Engineer: The binder covers a patch of strands and neighbouring loops on a bacterial VOC domain-containing protein. The target sequence is: MMLNNVRIEARIPTQDLARARRWYAEKLGLEAVEERENGLRYEGASGVFCLYASAGASDGSFTQVAFYVDDLESTVAVLRSRGVVFEEYEGMRGGIMEIRGNYPSKGSGERAAWFRDSEGNLIGLGEVVP

The starting nanobody is: EVKLVESGGGLVQPGGSLRLSCAASGRVSTDRSDGWYRQTPGKQRDLVAGINPRGITKYGDSVKGRFTISRDNTKNTVYLQMNSLKPEDTAVYYCAALMIFGISKPPQQYWGQGTQVTVSS

Computed backbone of the complex, before any changes:
């Protein structure tokens, strides 16, 4: 029984599942592909995550999930136009942080931006630097 | 965990010089920015000088040409050389480091405890 050959799916907590569904649709353009009583399933090009009704919440101190895109600047601009508010940290340029040094990505580093969803989860938005 | 310790502050006459040091210990990252800030009572901390991971520097307008930031990565120490000191440079000086940890969590800012610089005749 080896877990390297099985499907892996993320679980993202919500305190108001209906609010989260609207936020993900309106802000991120994501629609659930399956609905259960206390959960919504989403599928991307190569990943799956579920929003679920939870009594517990993230304090937002860590990245809950990251979306990787081909053009970070363009994606940030589109999401801002939809009302996504990006986190601002020292060292950013245009809301984007360059990440250097040893990182377990397939490139020489990455670039990243962060925002919070309707439920306070911290979401990363990244681009691999080959 | 990163710990920052400043040294080199003190009393100096106008026109004099001081060199501040900020030694970092703990889980130090090479992917970091370092800086010096200063604060007078009742005011926010103002940027004095910064140095990014690539070694590019920036300075507050009131200190350009008089202050120089530098970093010795082998000693994990950041310096502020302060020349031609004026009474308005009197403040508590803090060093800061912004540590970058990749996309898994946001960058984290660390601060030293501060060192007093007093420029007075």

How do they meet?

Analyst: All structures and outcomes here are unverified predictions, computed rather than measured. Numbering is sequential along each chain, not an antibody scheme. In the binder's CDR3 loop, Ile103 lies against target strand residues including Tyr68, Ala112 and Trp114, while the binder's Pro106 and Pro107 rest on target Tyr89. From CDR1 and CDR2, Asp31 and Arg54 reach target Arg100.

Engineer: The first trial changes the binder's Lys58 to Thr, Leu98 to Ile, Ile100 to Glu and Ser104 to Thr. Can that be regarded as beneficial?

Analyst: No, it is predicted to be detrimental, and the binder has no reliable placement. Ile100 originally touches target Met97 and Ile99, a hydrophobic patch that may suit glutamate poorly, but no replacement is isolated.

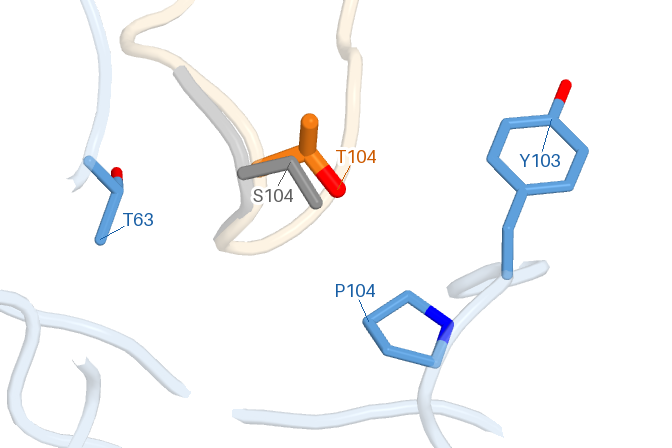
Ser104 to Thr, with the old side chain gray, the new one orange, and target Thr63, Tyr103 and Pro104 blue. Only one of the repeated predictions is pictured each time, with dashes for its possible hydrogen bonds; the description keeps to bonds found in a majority of the models.

Engineer: Would you expect Ser104 to Leu to destabilise the complex?

Analyst: Yes, it is likely destabilised. This CDR3 serine makes backbone hydrogen bonds with target Thr63, whereas leucine yields no dependable complex. A bulky hydrophobic group may fit badly there.

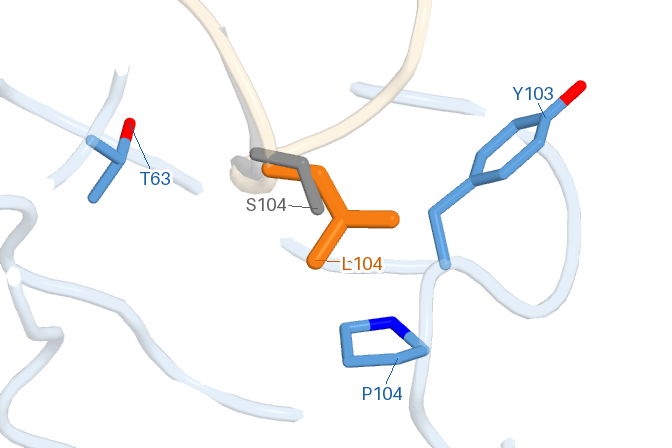
Ser104 to Leu, with target Thr63, Tyr103 and Pro104.

Engineer: Could Ser104 to Asp weaken the interaction?

Analyst: Unlikely; it is predicted to strengthen it greatly, and this becomes the incumbent, the design that subsequent trials build on. The bonds with target Thr63 persist and binder Ile103 loses contact with target Leu125, so the contacts do not explain the gain.

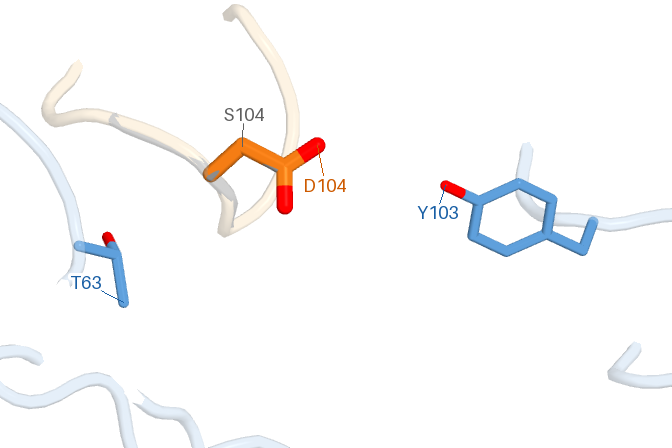
Ser104 to Asp, with target Thr63 and Tyr103.

Engineer: After Asp104 to Gly, does the binder attach better?

Analyst: No, it is predicted to attach far less well. The bonds with target Thr63 remain, and binder Ile103 regains target Leu125. Glycine may loosen the loop, and binder Arg54 now sits near the like charge of target Arg100.

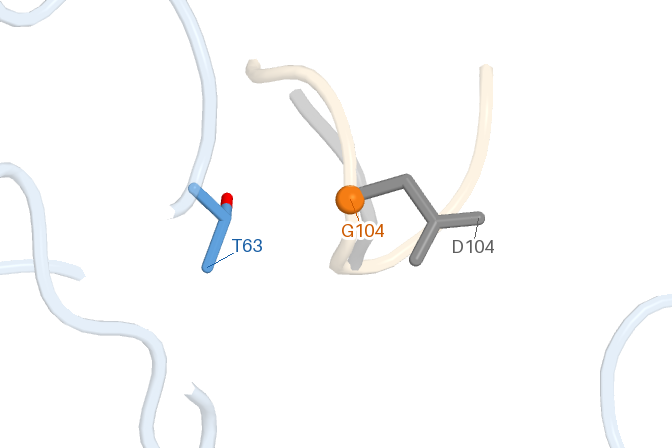
Asp104 to Gly, with target Thr63.

Engineer: Can Thr30 to Trp, Leu98 to Arg, Ile100 to Lys and Gly102 to Phe be considered beneficial?

Analyst: No, the set is predicted to be highly detrimental, with no trustworthy bound arrangement. Two hydrophobic CDR3 contact residues become charged, and phenylalanine may not fit where Gly102 grazes target Ile99, Glu110 and Trp114.

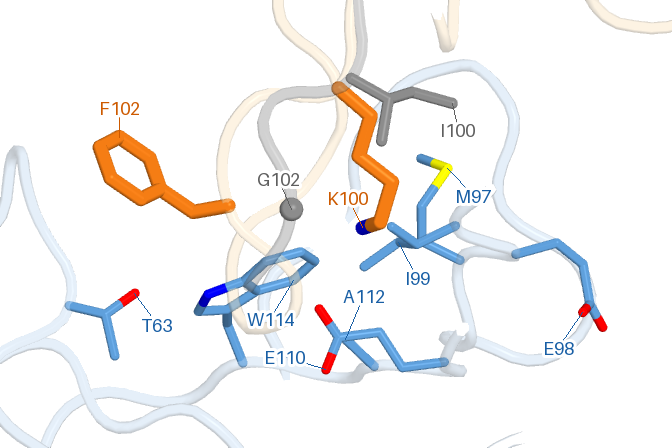
Gly102 to Phe and Ile100 to Lys, laid onto the earlier pose, with target Met97, Ile99, Glu110 and Trp114.

Engineer: Would you expect Ser29 to Thr, Thr30 to Ser, Lys105 to Arg and Gln109 to Arg to destabilise the complex?

Analyst: No, it is predicted to be stabilised, and all four join the incumbent. Where Gln109 only brushes target Glu90, arginine lies against it and forms a salt bridge. That charge pairing plausibly helps, since the others make little or no contact, though it is not isolated.

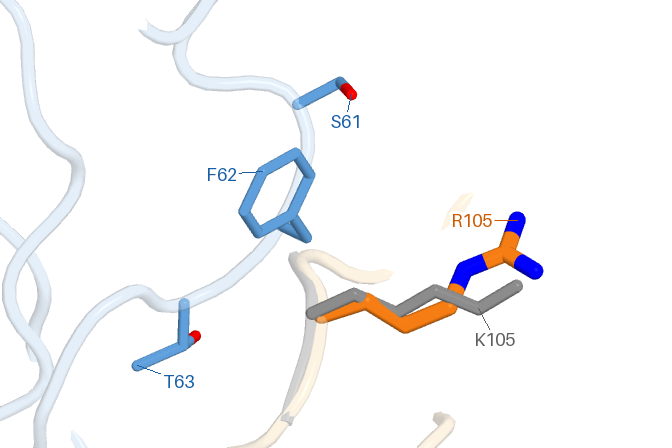
Lys105 to Arg, with target Ser61, Phe62 and Thr63.

Engineer: Could Ile103 to Arg weaken the interaction?

Analyst: Yes, a large weakening is predicted, and the binder cannot be placed with confidence. Isoleucine nestles among target Ala66, Tyr68, Ala112 and Trp114. Burying a long, charged side chain there is probably costly, even with target Glu110 nearby.

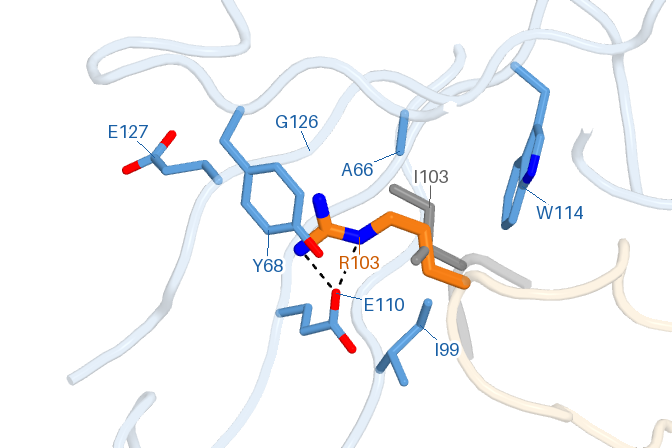
Ile103 to Arg, with target Ala66, Tyr68, Glu110 and Trp114.

Engineer: After Leu98 to Phe, Ile100 to Tyr, Gly102 to Ala and Asp104 to Thr, is attachment better?

Analyst: No, it is predicted to be far poorer, without a reliable complex. Aromatic rings may crowd target Glu90 and Met97, which binder Leu98 and Ile100 normally touch, and the favorable aspartate is lost too.

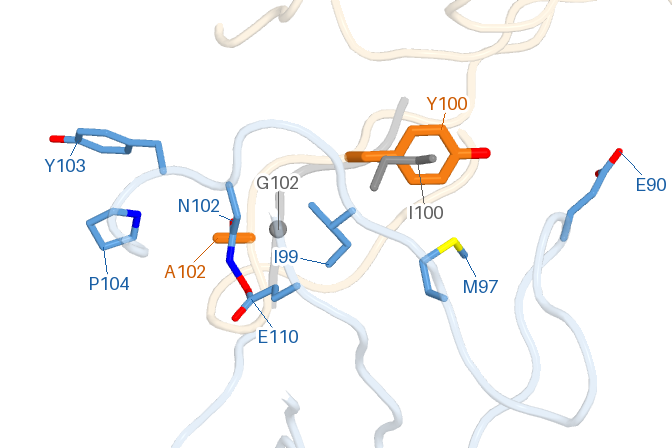
Ile100 to Tyr and Gly102 to Ala, with target Glu90, Met97, Ile99 and Glu110.

Engineer: Can Asp104 to Glu be regarded as beneficial?

Analyst: No, it is predicted to be detrimental. The bonds with target Thr63 survive, but the longer side chain brings its negative charge near target Glu110, suggesting repulsion. Binder Arg54 also approaches target Arg100.

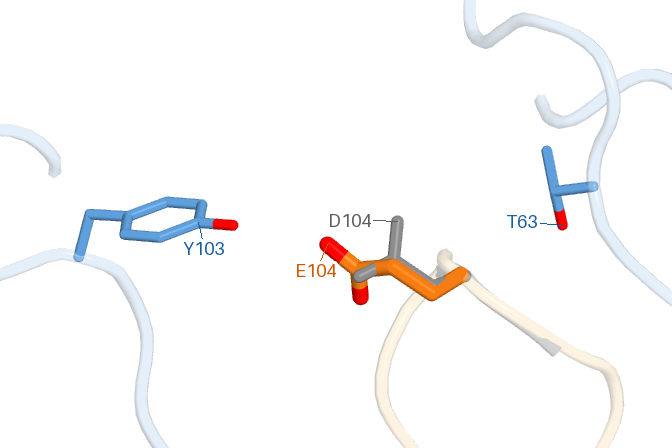
Asp104 to Glu, with target Thr63 and Tyr103.

Engineer: Would Ser30 to Asn, Ile100 to Leu, Ile103 to Leu and Arg109 to Leu destabilise the complex?

Analyst: Yes, that is the prediction. Although Leu100 adds contact with target Ile99, Leu103 loses packing and its backbone hydrogen bonds to target Glu110 and Trp114. The salt bridge to target Glu90 also disappears. Shape may matter at binder position 103 as well as hydrophobicity.

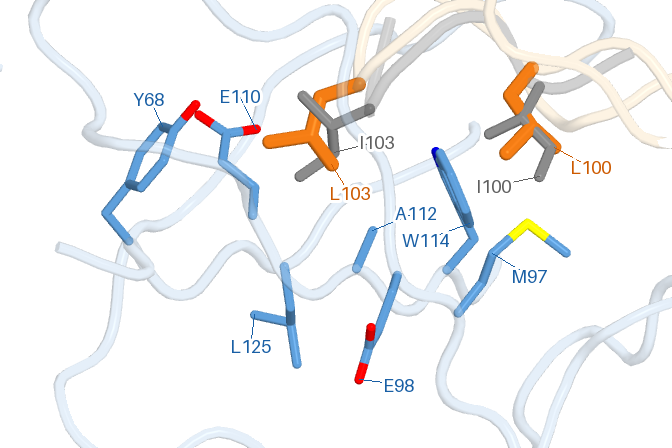
Ile103 to Leu and Ile100 to Leu, with target Tyr68, Met97, Ala112 and Trp114.

Engineer: Could Thr29 to Val, Asn52 to Asp, Pro53 to Ala and Asp104 to Glu weaken the interaction?

Analyst: Unlikely; it is expected to stay similar, so the incumbent stands. Ala53 in CDR2 trades a backbone hydrogen bond to target Arg100 for packing against it. Glu104 again nears target Glu110, so the other replacements may offset its cost.

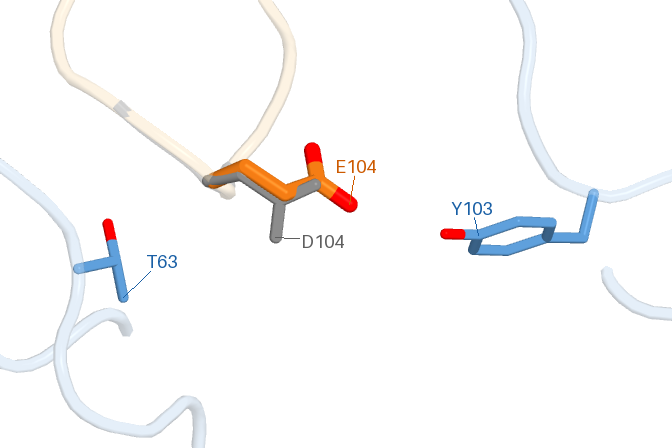
Asp104 to Glu, with target Thr63 and Tyr103.

Engineer: After Asp31 to Asn, Phe101 to Tyr, Asp104 to Glu and Gln108 to Arg, does the binder attach better?

Analyst: No, it is predicted to attach less well. Asn31 keeps the contacts with target Arg100, and binder positions 101 and 108 still make no lasting contact. Glu104 beside target Glu110 is a plausible cause.

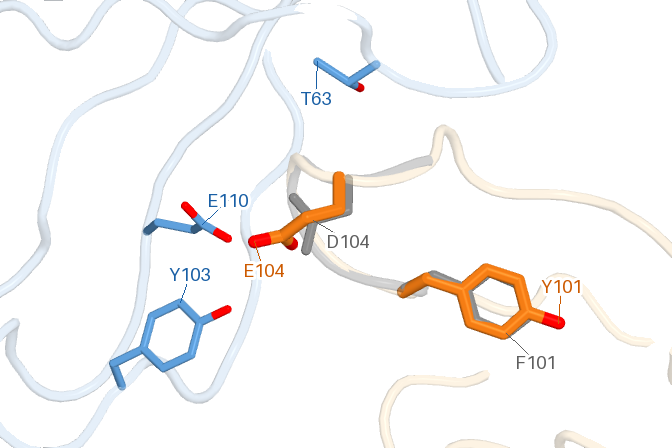
Asp104 to Glu and Phe101 to Tyr, with target Thr63, Tyr103 and Glu110.

Engineer: Can Asp104 to Ser be considered beneficial?

Analyst: No, this reversion is predicted to be highly detrimental. Both residues bond alike with target Thr63, so aspartate's advantage may lie in loop shape or longer-range electrostatics.

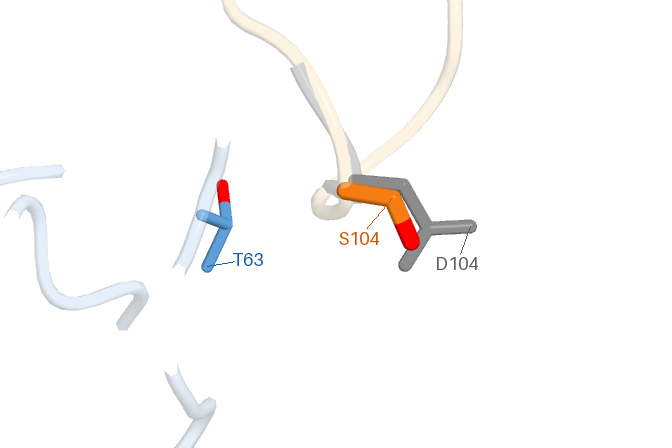
Asp104 to Ser, with target Thr63.

Engineer: Would you expect Asp31 to Phe, Pro53 to Glu, Ile100 to Val and Arg109 to Thr to destabilise the complex?

Analyst: Yes, it is predicted to be less stable. Binder positions 31 and 53 lose their hydrogen bonds to target Arg100, and Thr109 offers target Glu90 a hydrogen bond instead of a salt bridge. These losses probably outweigh Val100's added contact with target Ile99.

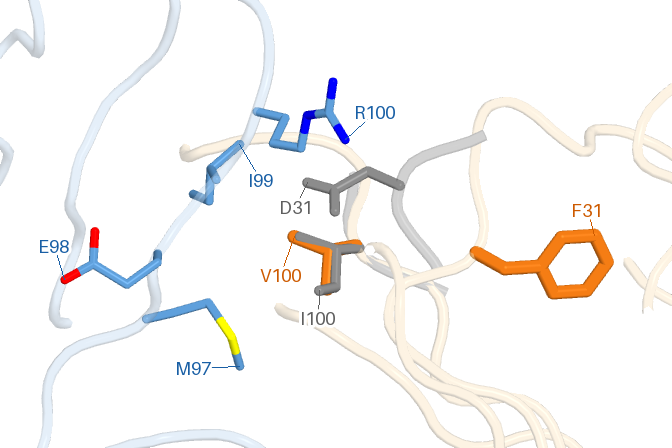
Asp31 to Phe and Ile100 to Val, with target Met97, Glu98, Ile99 and Arg100.

Engineer: Could Ile100 to Arg, Gly102 to Leu, Ile103 to Asn and Asp104 to Arg weaken the interaction?

Analyst: Yes, a severe weakening is predicted, and no credible placement emerges. CDR3 gives up its aspartate and the hydrophobic side chains facing target Met97 and Trp114, probably compounding several losses.

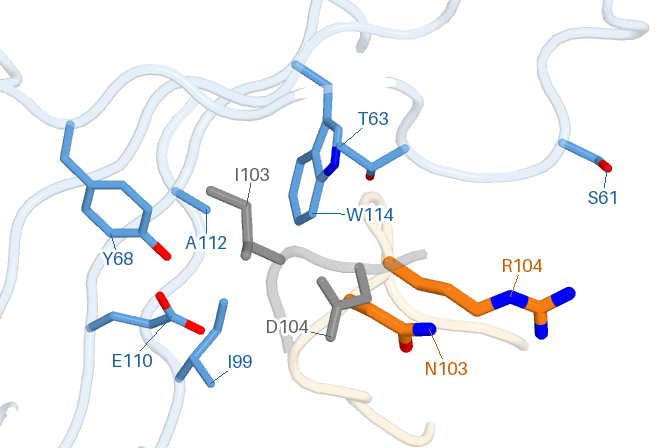
Ile103 to Asn and Asp104 to Arg, laid onto the earlier pose, with target Thr63, Tyr68, Glu110 and Trp114.

Engineer: After Asn52 to Asp alone, is attachment better?

Analyst: No, it is predicted to be about as before, and the incumbent stays. Neither residue at this CDR2 position touches the target consistently.

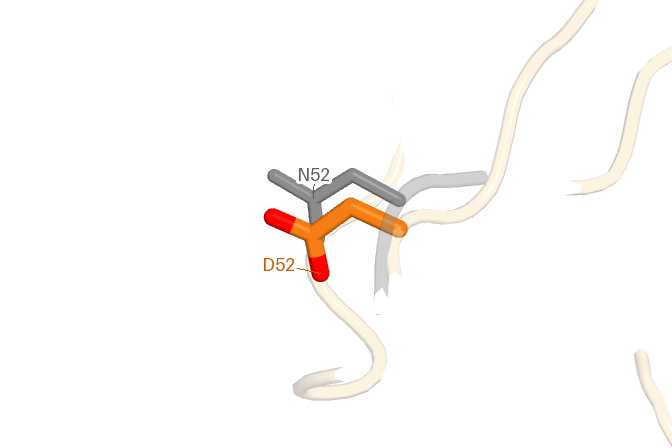
Asn52 to Asp, with no target residue close enough to draw.

Engineer: Can Asn52 to Asp, Arg54 to Ser, Thr57 to Ile and Lys58 to Ser be regarded as beneficial?

Analyst: Yes, this CDR2 set is predicted to be beneficial and joins the incumbent. Arg54 has no stable contact in the preceding design, whereas Ser54 hydrogen-bonds to target Arg100. The others make no lasting contact. The new bond and reduced positive charge may both help, but the trial cannot separate them.

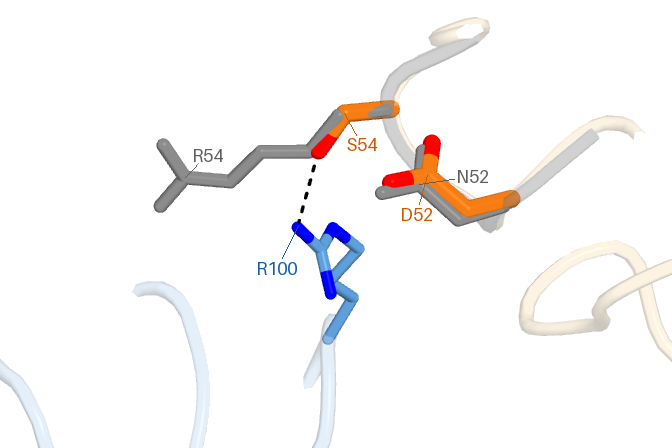
Arg54 to Ser and Asn52 to Asp, with target Arg100.

Engineer: Which design is best overall?

Analyst: This incumbent, which carries Thr29, Ser30, Asp52, Ser54, Ile57, Ser58, Asp104, Arg105 and Arg109. It is predicted to be far better than the start, with a confidently modelled interface. Its sequence is: EVKLVESGGGLVQPGGSLRLSCAASGRVTSDRSDGWYRQTPGKQRDLVAGIDPSGIISYGDSVKGRFTISRDNTKNTVYLQMNSLKPEDTAVYYCAALMIFGIDRPPQRYWGQGTQVTVSS

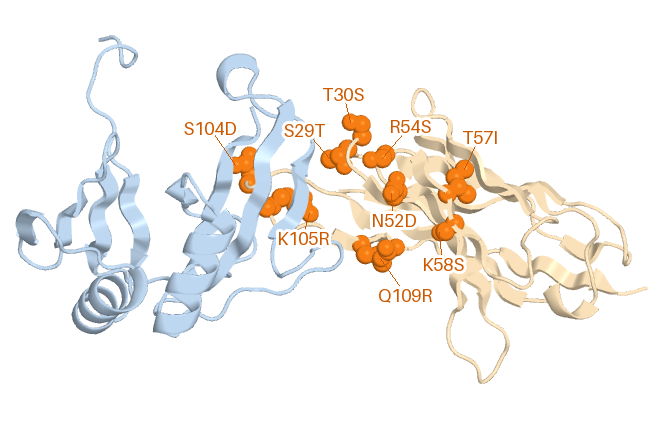
The final complex, with the target pale blue, the binder pale orange and side chains that differ from the start as orange spheres.

Engineer: What does this target want from a binder?

Analyst: The predictions favor a hydrophobic CDR3 core: Ile103 against target Tyr68 and Trp114, Ile100 on target Met97, and Pro106 and Pro107 on target Tyr89. Aspartate at binder position 104 brings the clearest single gain. Grouped trials also suggest Arg109 to pair with target Glu90, and small polar residues, Asp31 and Ser54, to hydrogen-bond with target Arg100.

On the binder, the predictions argue against arginine at 103 and serine, glycine, leucine or glutamate at 104. Less certainly, because those replacements come in groups, they discourage charged or aromatic residues at 98 and 100, and anything larger than glycine at 102.